# Reading a minibinder's interface, change by change

The target is a Tat pathway signal sequence domain protein from Micromonosporaceae.

Target sequence: MDRYRKWAWGLGIATVSAASAFGLAAWGASAAPTAPPTTGAAAGQAQVSDPSPLPEAATGAGSDPLTSAEVDRARAAALTPELAAKAKDVTGKAGPEYLAAELDTDGTGRQAELYYYDYGTQKLYKQVVDLASGKLTKSYAATGMQPPASEQEAKVALDLLVADPLGADFKTAYRKATGQDLHGTDGLVPTAHVYTSKPADRGATQCGKSRCVQLIIKTSDGHFINVTDVIVDLSGRRVARLK

Starting minibinder: MIRRDDFELFEEFYDLFFDILRDLLFRGDDFFDDGDDYRRRDRVFQRFIRYMRRLWFRFLSDFFEEIDD

In silico complex, binder last:
């Protein structure tokens, strides 16, 4: 009950904040938070400007965000020889698809939770690495859970869309928005949203077991193109239209 | 099982929020459109996309922990 309320509350706050940020709250309700949720547990650190990077410490302290060095070491420890040899990334290469790292503290130290997706078995892995020892301490696996896409997955989805006949409408929308024909995918910034099939869907019914995404694509000159009516099945490397 | 039901409900709310964010991005031009504020719209959109991503992985962290217990 309480865990259900935490994430529901987080989504409710985010919805109000997004509406305010896009200017839909024009009256007294504009006192609603215009800042996104920014707590360390919920929002992460949405810093607008990055200073010149100083060398990061090898290990952070307490609840400080994971450093890049901590992530690198944790990823190396998280990839057991079995997982590294048998799992597949979105391109079919050996080793699972890295999705994210989250900090977890247990009151005595820092632990990294590493999330990987194996396209060979369609399993999500949570690998827990104790940052003080550098050792993998726990490993969990689940099927049917499709977390948000990696940048590599978004790029692969974009390439599959553009190569497919169902990418024709996107190419037409690109031409209309920019005045120029699409020449490759360089300069395009895809945002991928993981799609799970609904009971009423007639196509893409494998999505949920297969890892599928919808795309919103930003052009280099700042146009957004909505392509969410087309599903890219990253597991099957197929493209389908929602109808 | 209550945790499985929570996961399905979370996915429904997550999809709803994405739909709202998408609609705001494409339909909100009359309210947000200062004519030349593409960088602002992009920053707002990307900020909320990053927040949604972190919320999903935070939920996963809690979900696995409850199953293990």
């Amino acid at each position: 009950m309480d865990r259900y309320r935490k994430w529901a509350w987080g989504l409710g706050i985010a919805t109000v904040s997004a509406a305010s940020a896009f200017g839909l709250a024009a009256w007294g309700a504009s006192a609603a938070p215009t800042a996104p949720p920014t707590t360390g547990a919920a929002a992460g650190q949405a810093q607008v400007s990055d200073p010149s990077p100083l060398p990061e410490a090898a290990t952070g302290a307490g609840s400080d965000p994971l450093t890049s060095a901590e992530v690198d070491r944790a990823r190396a420890a998280a990839l057991t020889p079995e997982l590294a040899a048998k799992a597949k990334d979105v391109t079919g290469k050996a080793g699972p698809e890295y999705l994210a790292a989250e900090l977890d503290t247990d009151g005595t130290g820092r632990q990294a939770e590493l999330y990987y997706y194996d396209y060979g078995t369609q399993k999500l892995y949570k690998q827990v690495v104790d940052l003080a020892s550098g050792k993998l301490t726990k490993s969990y696996a689940a099927t049917g859970m499709q977390p948000p896409a990696s940048e590599q997955e978004a790029k692969v989805a974009l390439d599959l869309l553009v190569a497919d006949p169902l990418g024709a409408d996107f190419k037409t929308a690109y031409r209309k928005a920019t005045g120029q024909d699409l020449h490759g995918t360089d300069g395009l910034v895809p945002t991928a949203h993981v799609y799970t099939s609904k009971p009423a869907d007639r196509g893409a019914t494998q999505c949920g077991k297969s890892r599928c995404v919808q795309l919103i694509i930003k052009t280099s000159d700042g146009h957004f193109i909505n392509v969410t009516d087309v599903i890219v099945d990253l597991s099957g490397r197929r493209v389908a239209r929602l109808k | 099982m209550i945790r499985r039901d929570d996961f399905e409900l979370f996915e429904e709310f997550y999809d709803l929020f994405f739909d709202i964010l998408r609609d705001l991005l494409f339909r909100g031009d009359d309210f947000f459109d200062d004519g030349d504020d593409y960088r602002r719209r992009d920053r707002v959109f990307q900020r909320f996309i990053r927040y949604m991503r972190r919320l999903w992985f935070r939920f996963l962290s809690d979900f696995f922990e409850e199953i293990d217990d």

Every structure and outcome here is computed, with no laboratory measurement behind it.

## Between the target's N-terminal helix and its strands

Before the binder changes F26V and Y51W go on the order sheet, should we expect them to hurt binding?

Prediction: Yes, binding suffers. Phe26, in the binder's first helix, lies against target Ile216, Phe224, Ile225 and Asn226, a patch that valine only grazes. Tyr51, in the second helix, hydrogen-bonds to the backbone of target Gly10 and touches Ala14 and Pro37, whereas tryptophan finds no lasting partner. The binder shifts, and either change could be responsible.

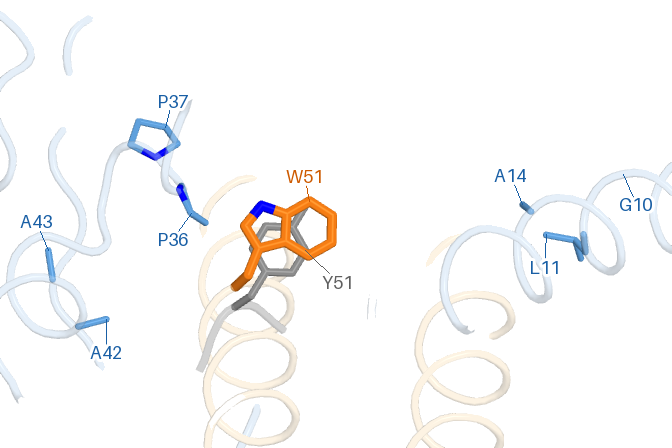
Y51W near target Gly10, Ala14 and Pro37, with the old side chain gray, the new one orange and target residues blue. Only one of the repeated predictions is pictured each time, with dashes for its possible hydrogen bonds; the description keeps to bonds found in a majority of the models.

Should we prioritize Y51F alone when choosing which binders to make?

Prediction: There is no particular reason to, as binding is about level with the incumbent, our best design so far. Phenylalanine lacks the hydroxyl for hydrogen bonding and holds no consistent contact as the binder moves. Tyr51's contacts therefore seem dispensable.

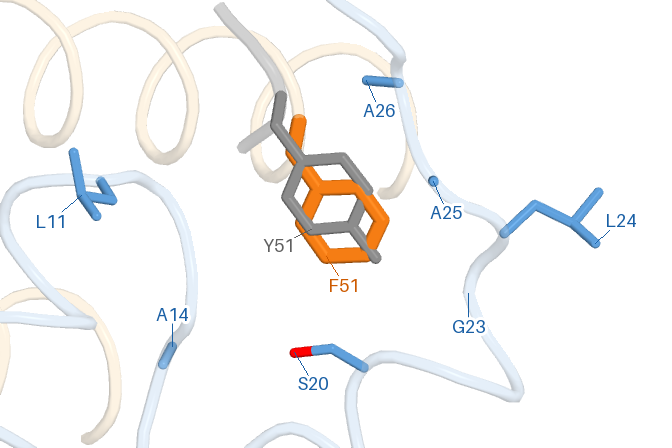
Y51F with target Leu11, Ala14 and Ser20.

Would F17M with F32I tighten or loosen the modelled grip?

Prediction: Loosen it. The first helix's Phe17 spans target Leu11, Ala14, Thr15 and Ala18, of which methionine retains only Ala18. In the binder's loop, residue 32 leaves target Phe22 for Phe224 and makes backbone hydrogen bonds there and at His223. These gains apparently cannot offset a shifted pose with less packing on the target's helix.

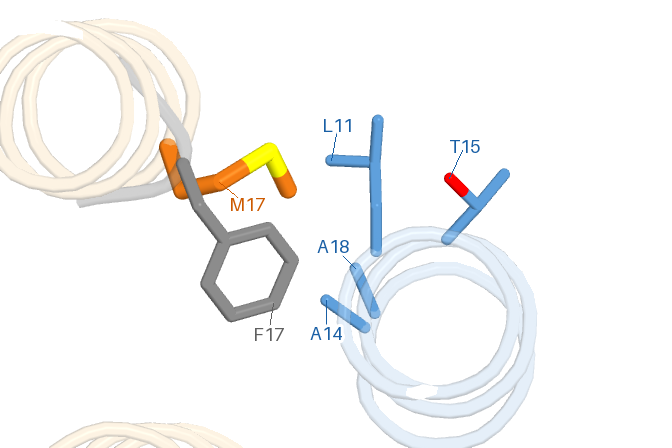
F17M with target Leu11, Ala14, Thr15 and Ala18.

Is the mutant carrying F10M and L25M a downgrade from the incumbent?

Prediction: Yes, a downgrade. Both changes lie in the first helix. Met10 keeps target Trp7 but loses Leu11, while Met25 adds target Phe22 to the existing Phe224 contact. The binder shifts, and its Phe18 leaves target Ile216 and Thr228, so some of the cost may arise away from either change.

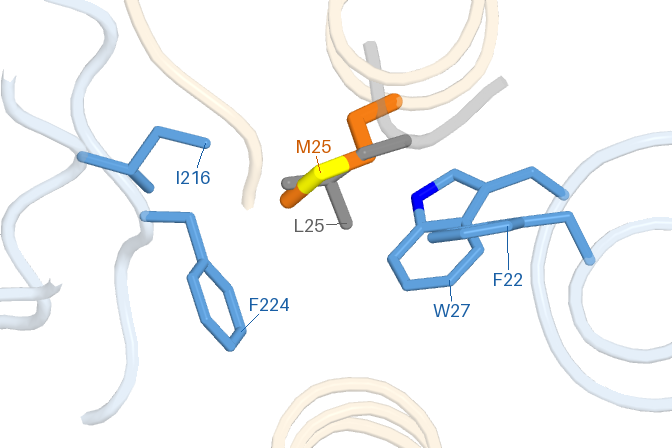
L25M with target Phe22, Ile216 and Phe224.

Do we expect F26K with Y51F to hurt binding?

Prediction: Yes, it weakens. Lys26 holds none of phenylalanine's contacts, and Phe51 just brushes target Ile13 and Ser17 in a displaced pose. Since Y51F alone is neutral, suspicion falls on F26K. Neither a charged chain nor the small valine seems able to replace a broad ring on the largely nonpolar patch around target Ile216 and Phe224.

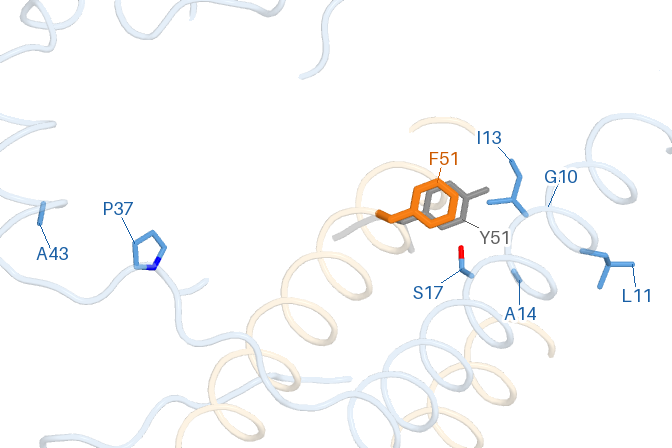
Y51F with target Gly10, Ile13 and Ser17.

## The faces of the target's strands

Does F64L deserve priority?

Prediction: Not especially, since binding is essentially unchanged. Late in the second helix, Phe64 covers target Tyr115, Leu124, Lys126, Tyr140 and Ala142. Leucine reaches only Lys126 and Tyr140, but binder Ser61 and Glu65 gain a hydrogen bond and a salt bridge to Lys126, which may compensate.

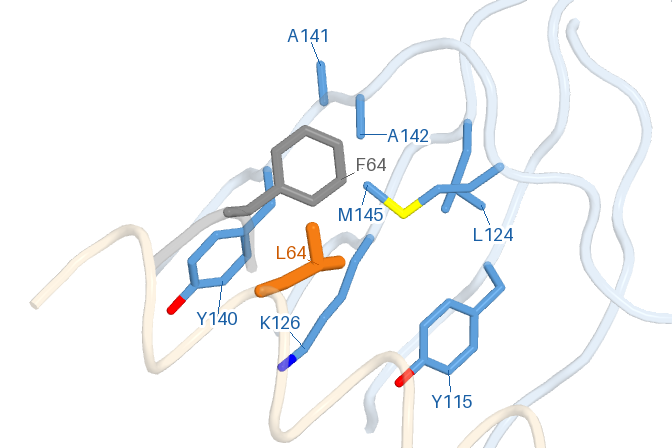
F64L with target Tyr115, Leu124, Lys126 and Tyr140.

Would F18E tighten or loosen the computed hold on the target?

Prediction: Loosen it, by a large margin. Phe18, midway along the first helix, rests on target His193, Ile216 and Thr228. Glutamate hydrogen-bonds to His193 but abandons the other two, and binder Tyr14 and Asp15 lose their own interactions with that histidine. Placing a charge where a ring covers nonpolar surface probably costs far more than the new bond repays.

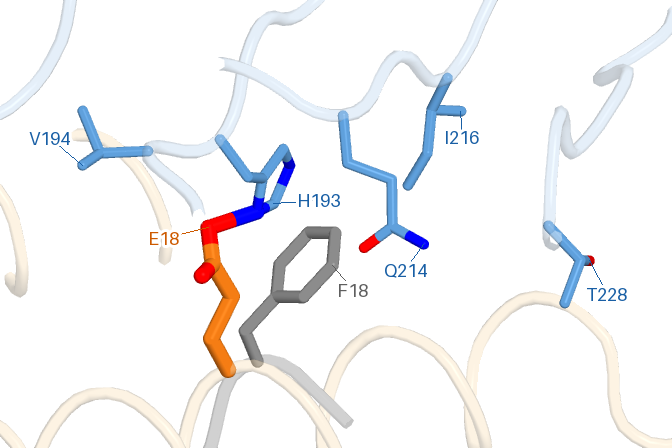
F18E with target His193, Ile216 and Thr228.

## Along the binder's two helices

Should V44M with R53F count as a downgrade?

Prediction: No, essentially a lateral move. In the second helix, methionine preserves valine's contacts with target Ala21 and Phe22. Arg53 hydrogen-bonds to the backbones of target Leu99 and Ala149. Phenylalanine cannot, but it stays on Pro148 and adds Gly44, Gln45 and Ala46, so packing may substitute for those bonds.

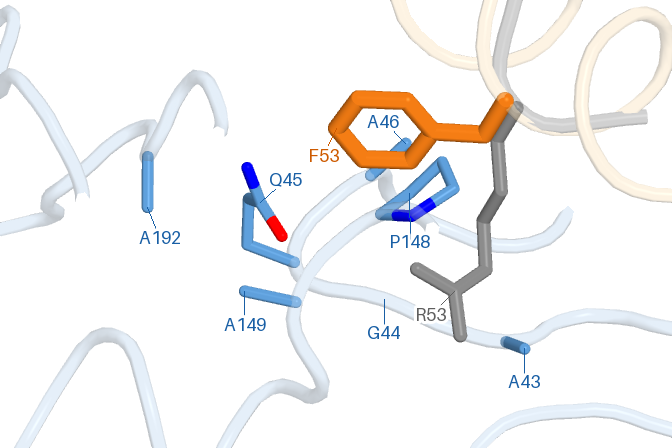
R53F with target Gly44, Gln45, Ala46 and Pro148.

Before we order I20N with F31I, is any harm to binding expected?

Prediction: No, the mutant is roughly neutral. In the first helix, polar Asn20 retains only a trace of isoleucine's contact with target Thr15. Binder residue 31 goes from skimming target Gly23 to resting on Ala173, Lys176 and Ala177. A loss and a gain may cancel, or neither may matter much.

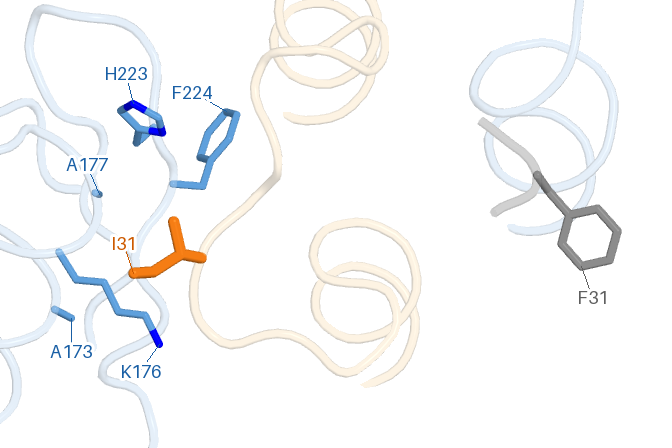
F31I with target Ala173, Lys176 and Ala177, the old binder laid onto the new pose.

Should R53P move up our list?

Prediction: No, move it down, because binding falls. Proline keeps target Pro148 but loses the hydrogen bonds to Leu99 and Ala149. The Phe53 mutant also lacks them and holds level, so the likelier problem is that proline distorts the second helix and supplies no replacement packing. The binder shifts, and its Phe13 and Phe17 lose contacts on the target's helix.

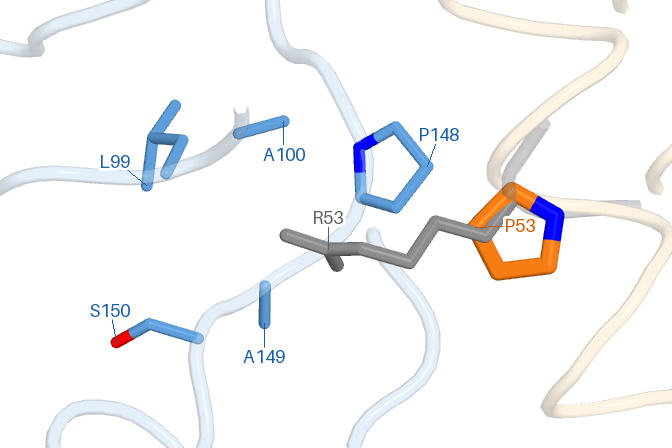
R53P with target Leu99, Pro148 and Ala149.

Would L24I make the predicted grip tighter or looser?

Prediction: Looser. This first-helix residue still meets the target's Phe22 and Leu24 but loses Ala18. Binder Phe18 and Arg22 also lose interactions with target Thr228. Isoleucine is leucine's size but branches nearer the backbone, suggesting that shape matters here as well as hydrophobicity.

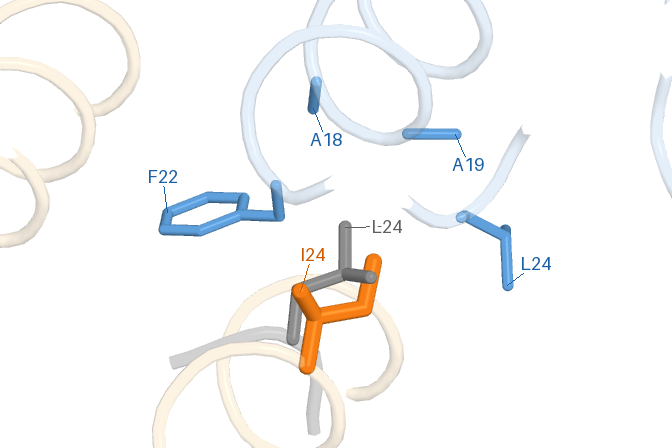
L24I with the target's Ala18, Phe22 and Leu24.

Is F10Y with D42N a step down from the incumbent?

Prediction: Yes, a step down. With its added hydroxyl, binder Tyr10 hardly reaches target Trp7 and loses Leu11. In the second helix, uncharged Asn42 stays against target Phe224 but gives up aspartate's salt bridge to Lys218. Both losses are plausible causes, and this mutant cannot separate them.

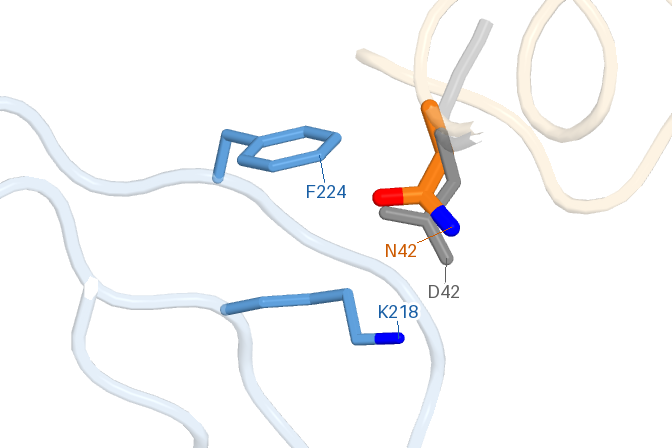
D42N with target Lys218 and Phe224.

Is R58L expected to damage binding?

Prediction: No, it makes little difference. Arg58, in the second helix, forms a salt bridge with target Glu102, while leucine finds no stable contact. This charge pair seems to contribute little, perhaps because water competes for both partners.

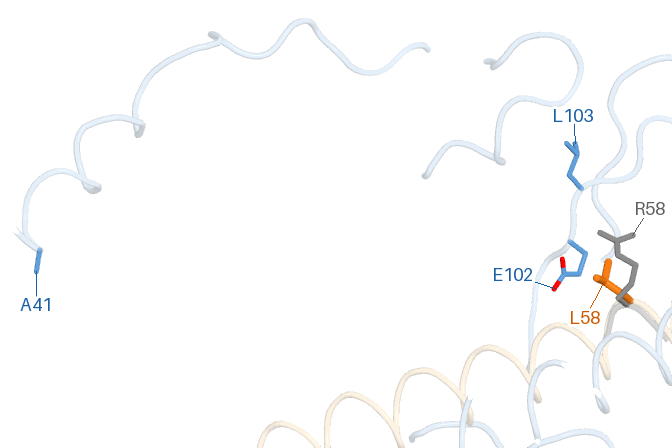
R58L with target Glu102 and Leu103.

## Around the target's Gly222 and Tyr140

Should Y38R be among the binders we make first?

Prediction: Yes, binding rises, and this mutant becomes the incumbent. Near the start of the second helix, Tyr38 simply leans on target Gly222. Arginine hydrogen-bonds to that residue's backbone and extends along His223 and Phe224. Its long chain and polar tip plausibly suit a turn offering both exposed backbone and aromatic rings.

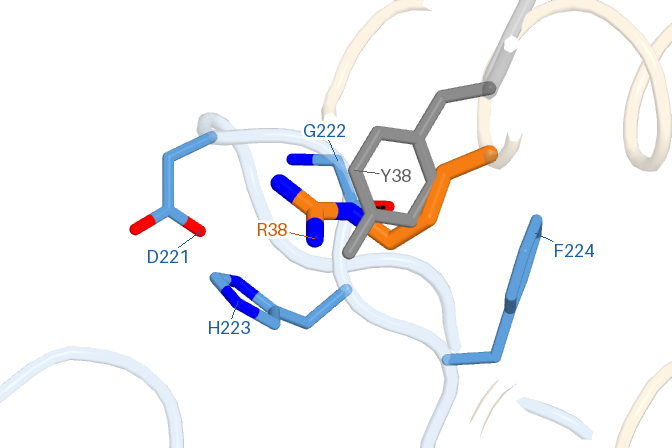
Y38R with target Asp221, Gly222, His223 and Phe224.

With Arg38 in place, would F64L tighten or loosen the modelled grip?

Prediction: Probably neither. Leucine again shrinks the broad footprint to target Lys126 and Tyr140, and binder Ser61 and Glu65 again gain polar interactions with Lys126. Seeing this in both backgrounds suggests that the ring is replaceable, although the incumbent keeps it.

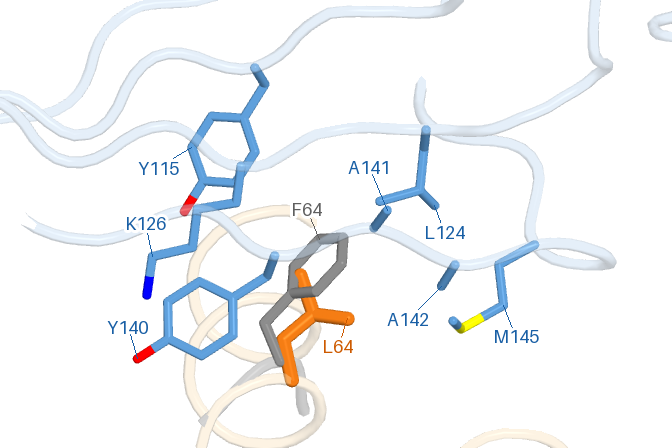
F64L in the Arg38 background, with target Tyr115, Lys126 and Tyr140.

Would adding D29Q and D68Q downgrade the incumbent?

Prediction: No, it is an upgrade, and both changes carry forward. At the end of the first helix, Asp29 scarcely meets target Phe224. The longer, neutral glutamine lies against His223 and Phe224, hydrogen-bonding to the former and to the latter's backbone. Near the binder's C-terminus, Gln68 touches target Tyr140 as aspartate does. The new contacts point toward Gln29, but neither change is tested alone, and binder Arg38 also rearranges, giving up its bond to target Gly222.

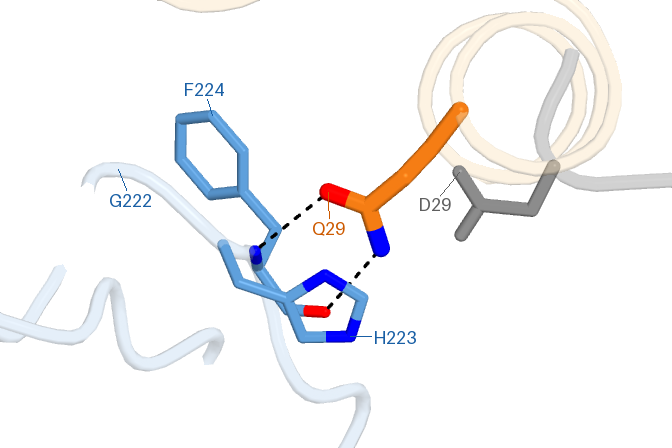
D29Q with target Gly222, His223 and Phe224.

## Within the binder's helices

Before ordering E11Q, should we expect weaker binding?

Prediction: No, it stays about the same. Neither glutamate nor glutamine at this first-helix position contacts the target consistently, so removing the charge probably matters little. Binder Phe13 and its neighbours merely trade contacts along the target's helix.

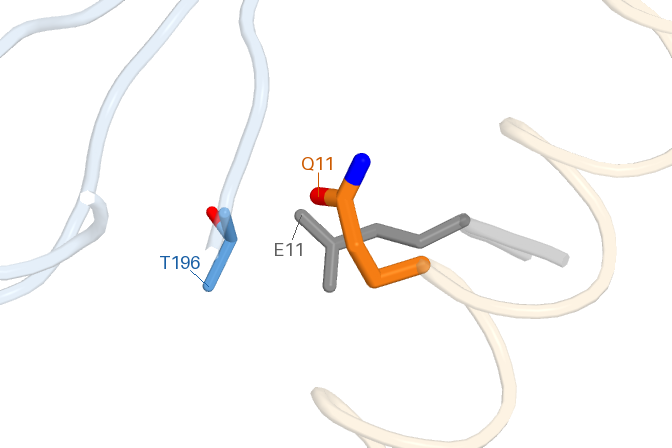
E11Q near target Thr196.

Is F48G worth prioritizing?

Prediction: No, deprioritize it, as binding declines. In the incumbent's second helix, Phe48 links the target's helical Ala21 and Phe22 with loop residues Ala35 and Pro36. Glycine leaves only a faint contact with Phe22. Removing the ring likely leaves a gap, and glycine's flexibility may also unsettle the helix.

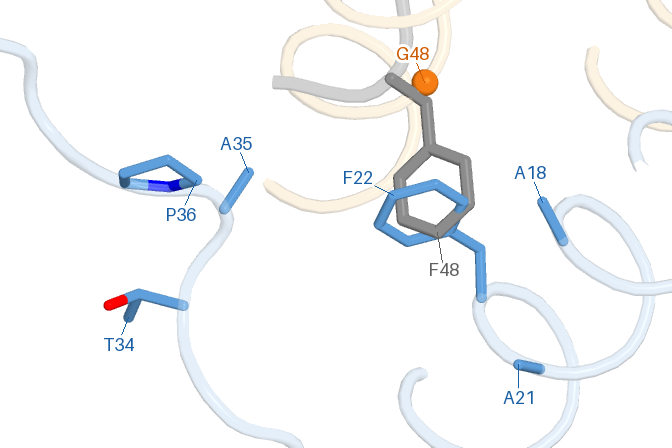
F48G with target Ala21, Phe22, Ala35 and Pro36.

## What the target wants from a binder

The best design overall carries D29Q, Y38R and D68Q. It ranks above the start and has a confidently predicted interface.

Final minibinder: MIRRDDFELFEEFYDLFFDILRDLLFRGQDFFDDGDDRRRRDRVFQRFIRYMRRLWFRFLSDFFEEIQD

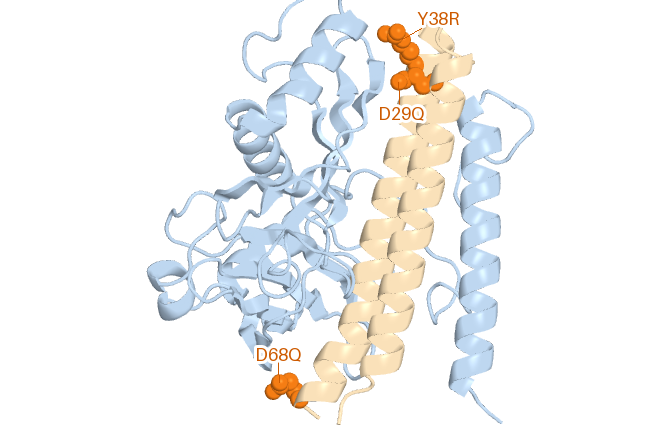
The final complex, with the target pale blue, the binder pale orange and side chains that differ from the start as orange spheres.

The predictions favor large nonpolar side chains at the core: binder Phe18 on target His193, Ile216 and Thr228, Phe26 on Ile216 and Phe224, and Leu24 and Phe48 against Phe22. Binder Phe10, Phe17 and Asp42 are prudent to keep, though the evidence comes only from paired changes. Binder Trp56, Phe57 and Leu60 cover the region around target Tyr115 and Pro147 but remain untested.

At the target's Asp221–Phe224 turn, the predictions favor long polar side chains. In the final model, binder Arg38 forms a salt bridge with Asp221, and Gln29, introduced together with Gln68, hydrogen-bonds to His223 and Phe224. Binder positions 11, 51, 58 and 64 tolerate glutamine, phenylalanine, leucine and leucine, respectively.

The predictions argue against glutamate at binder position 18 above all, and also against lysine or valine at 26, isoleucine at 24, glycine at 48 and proline at 53.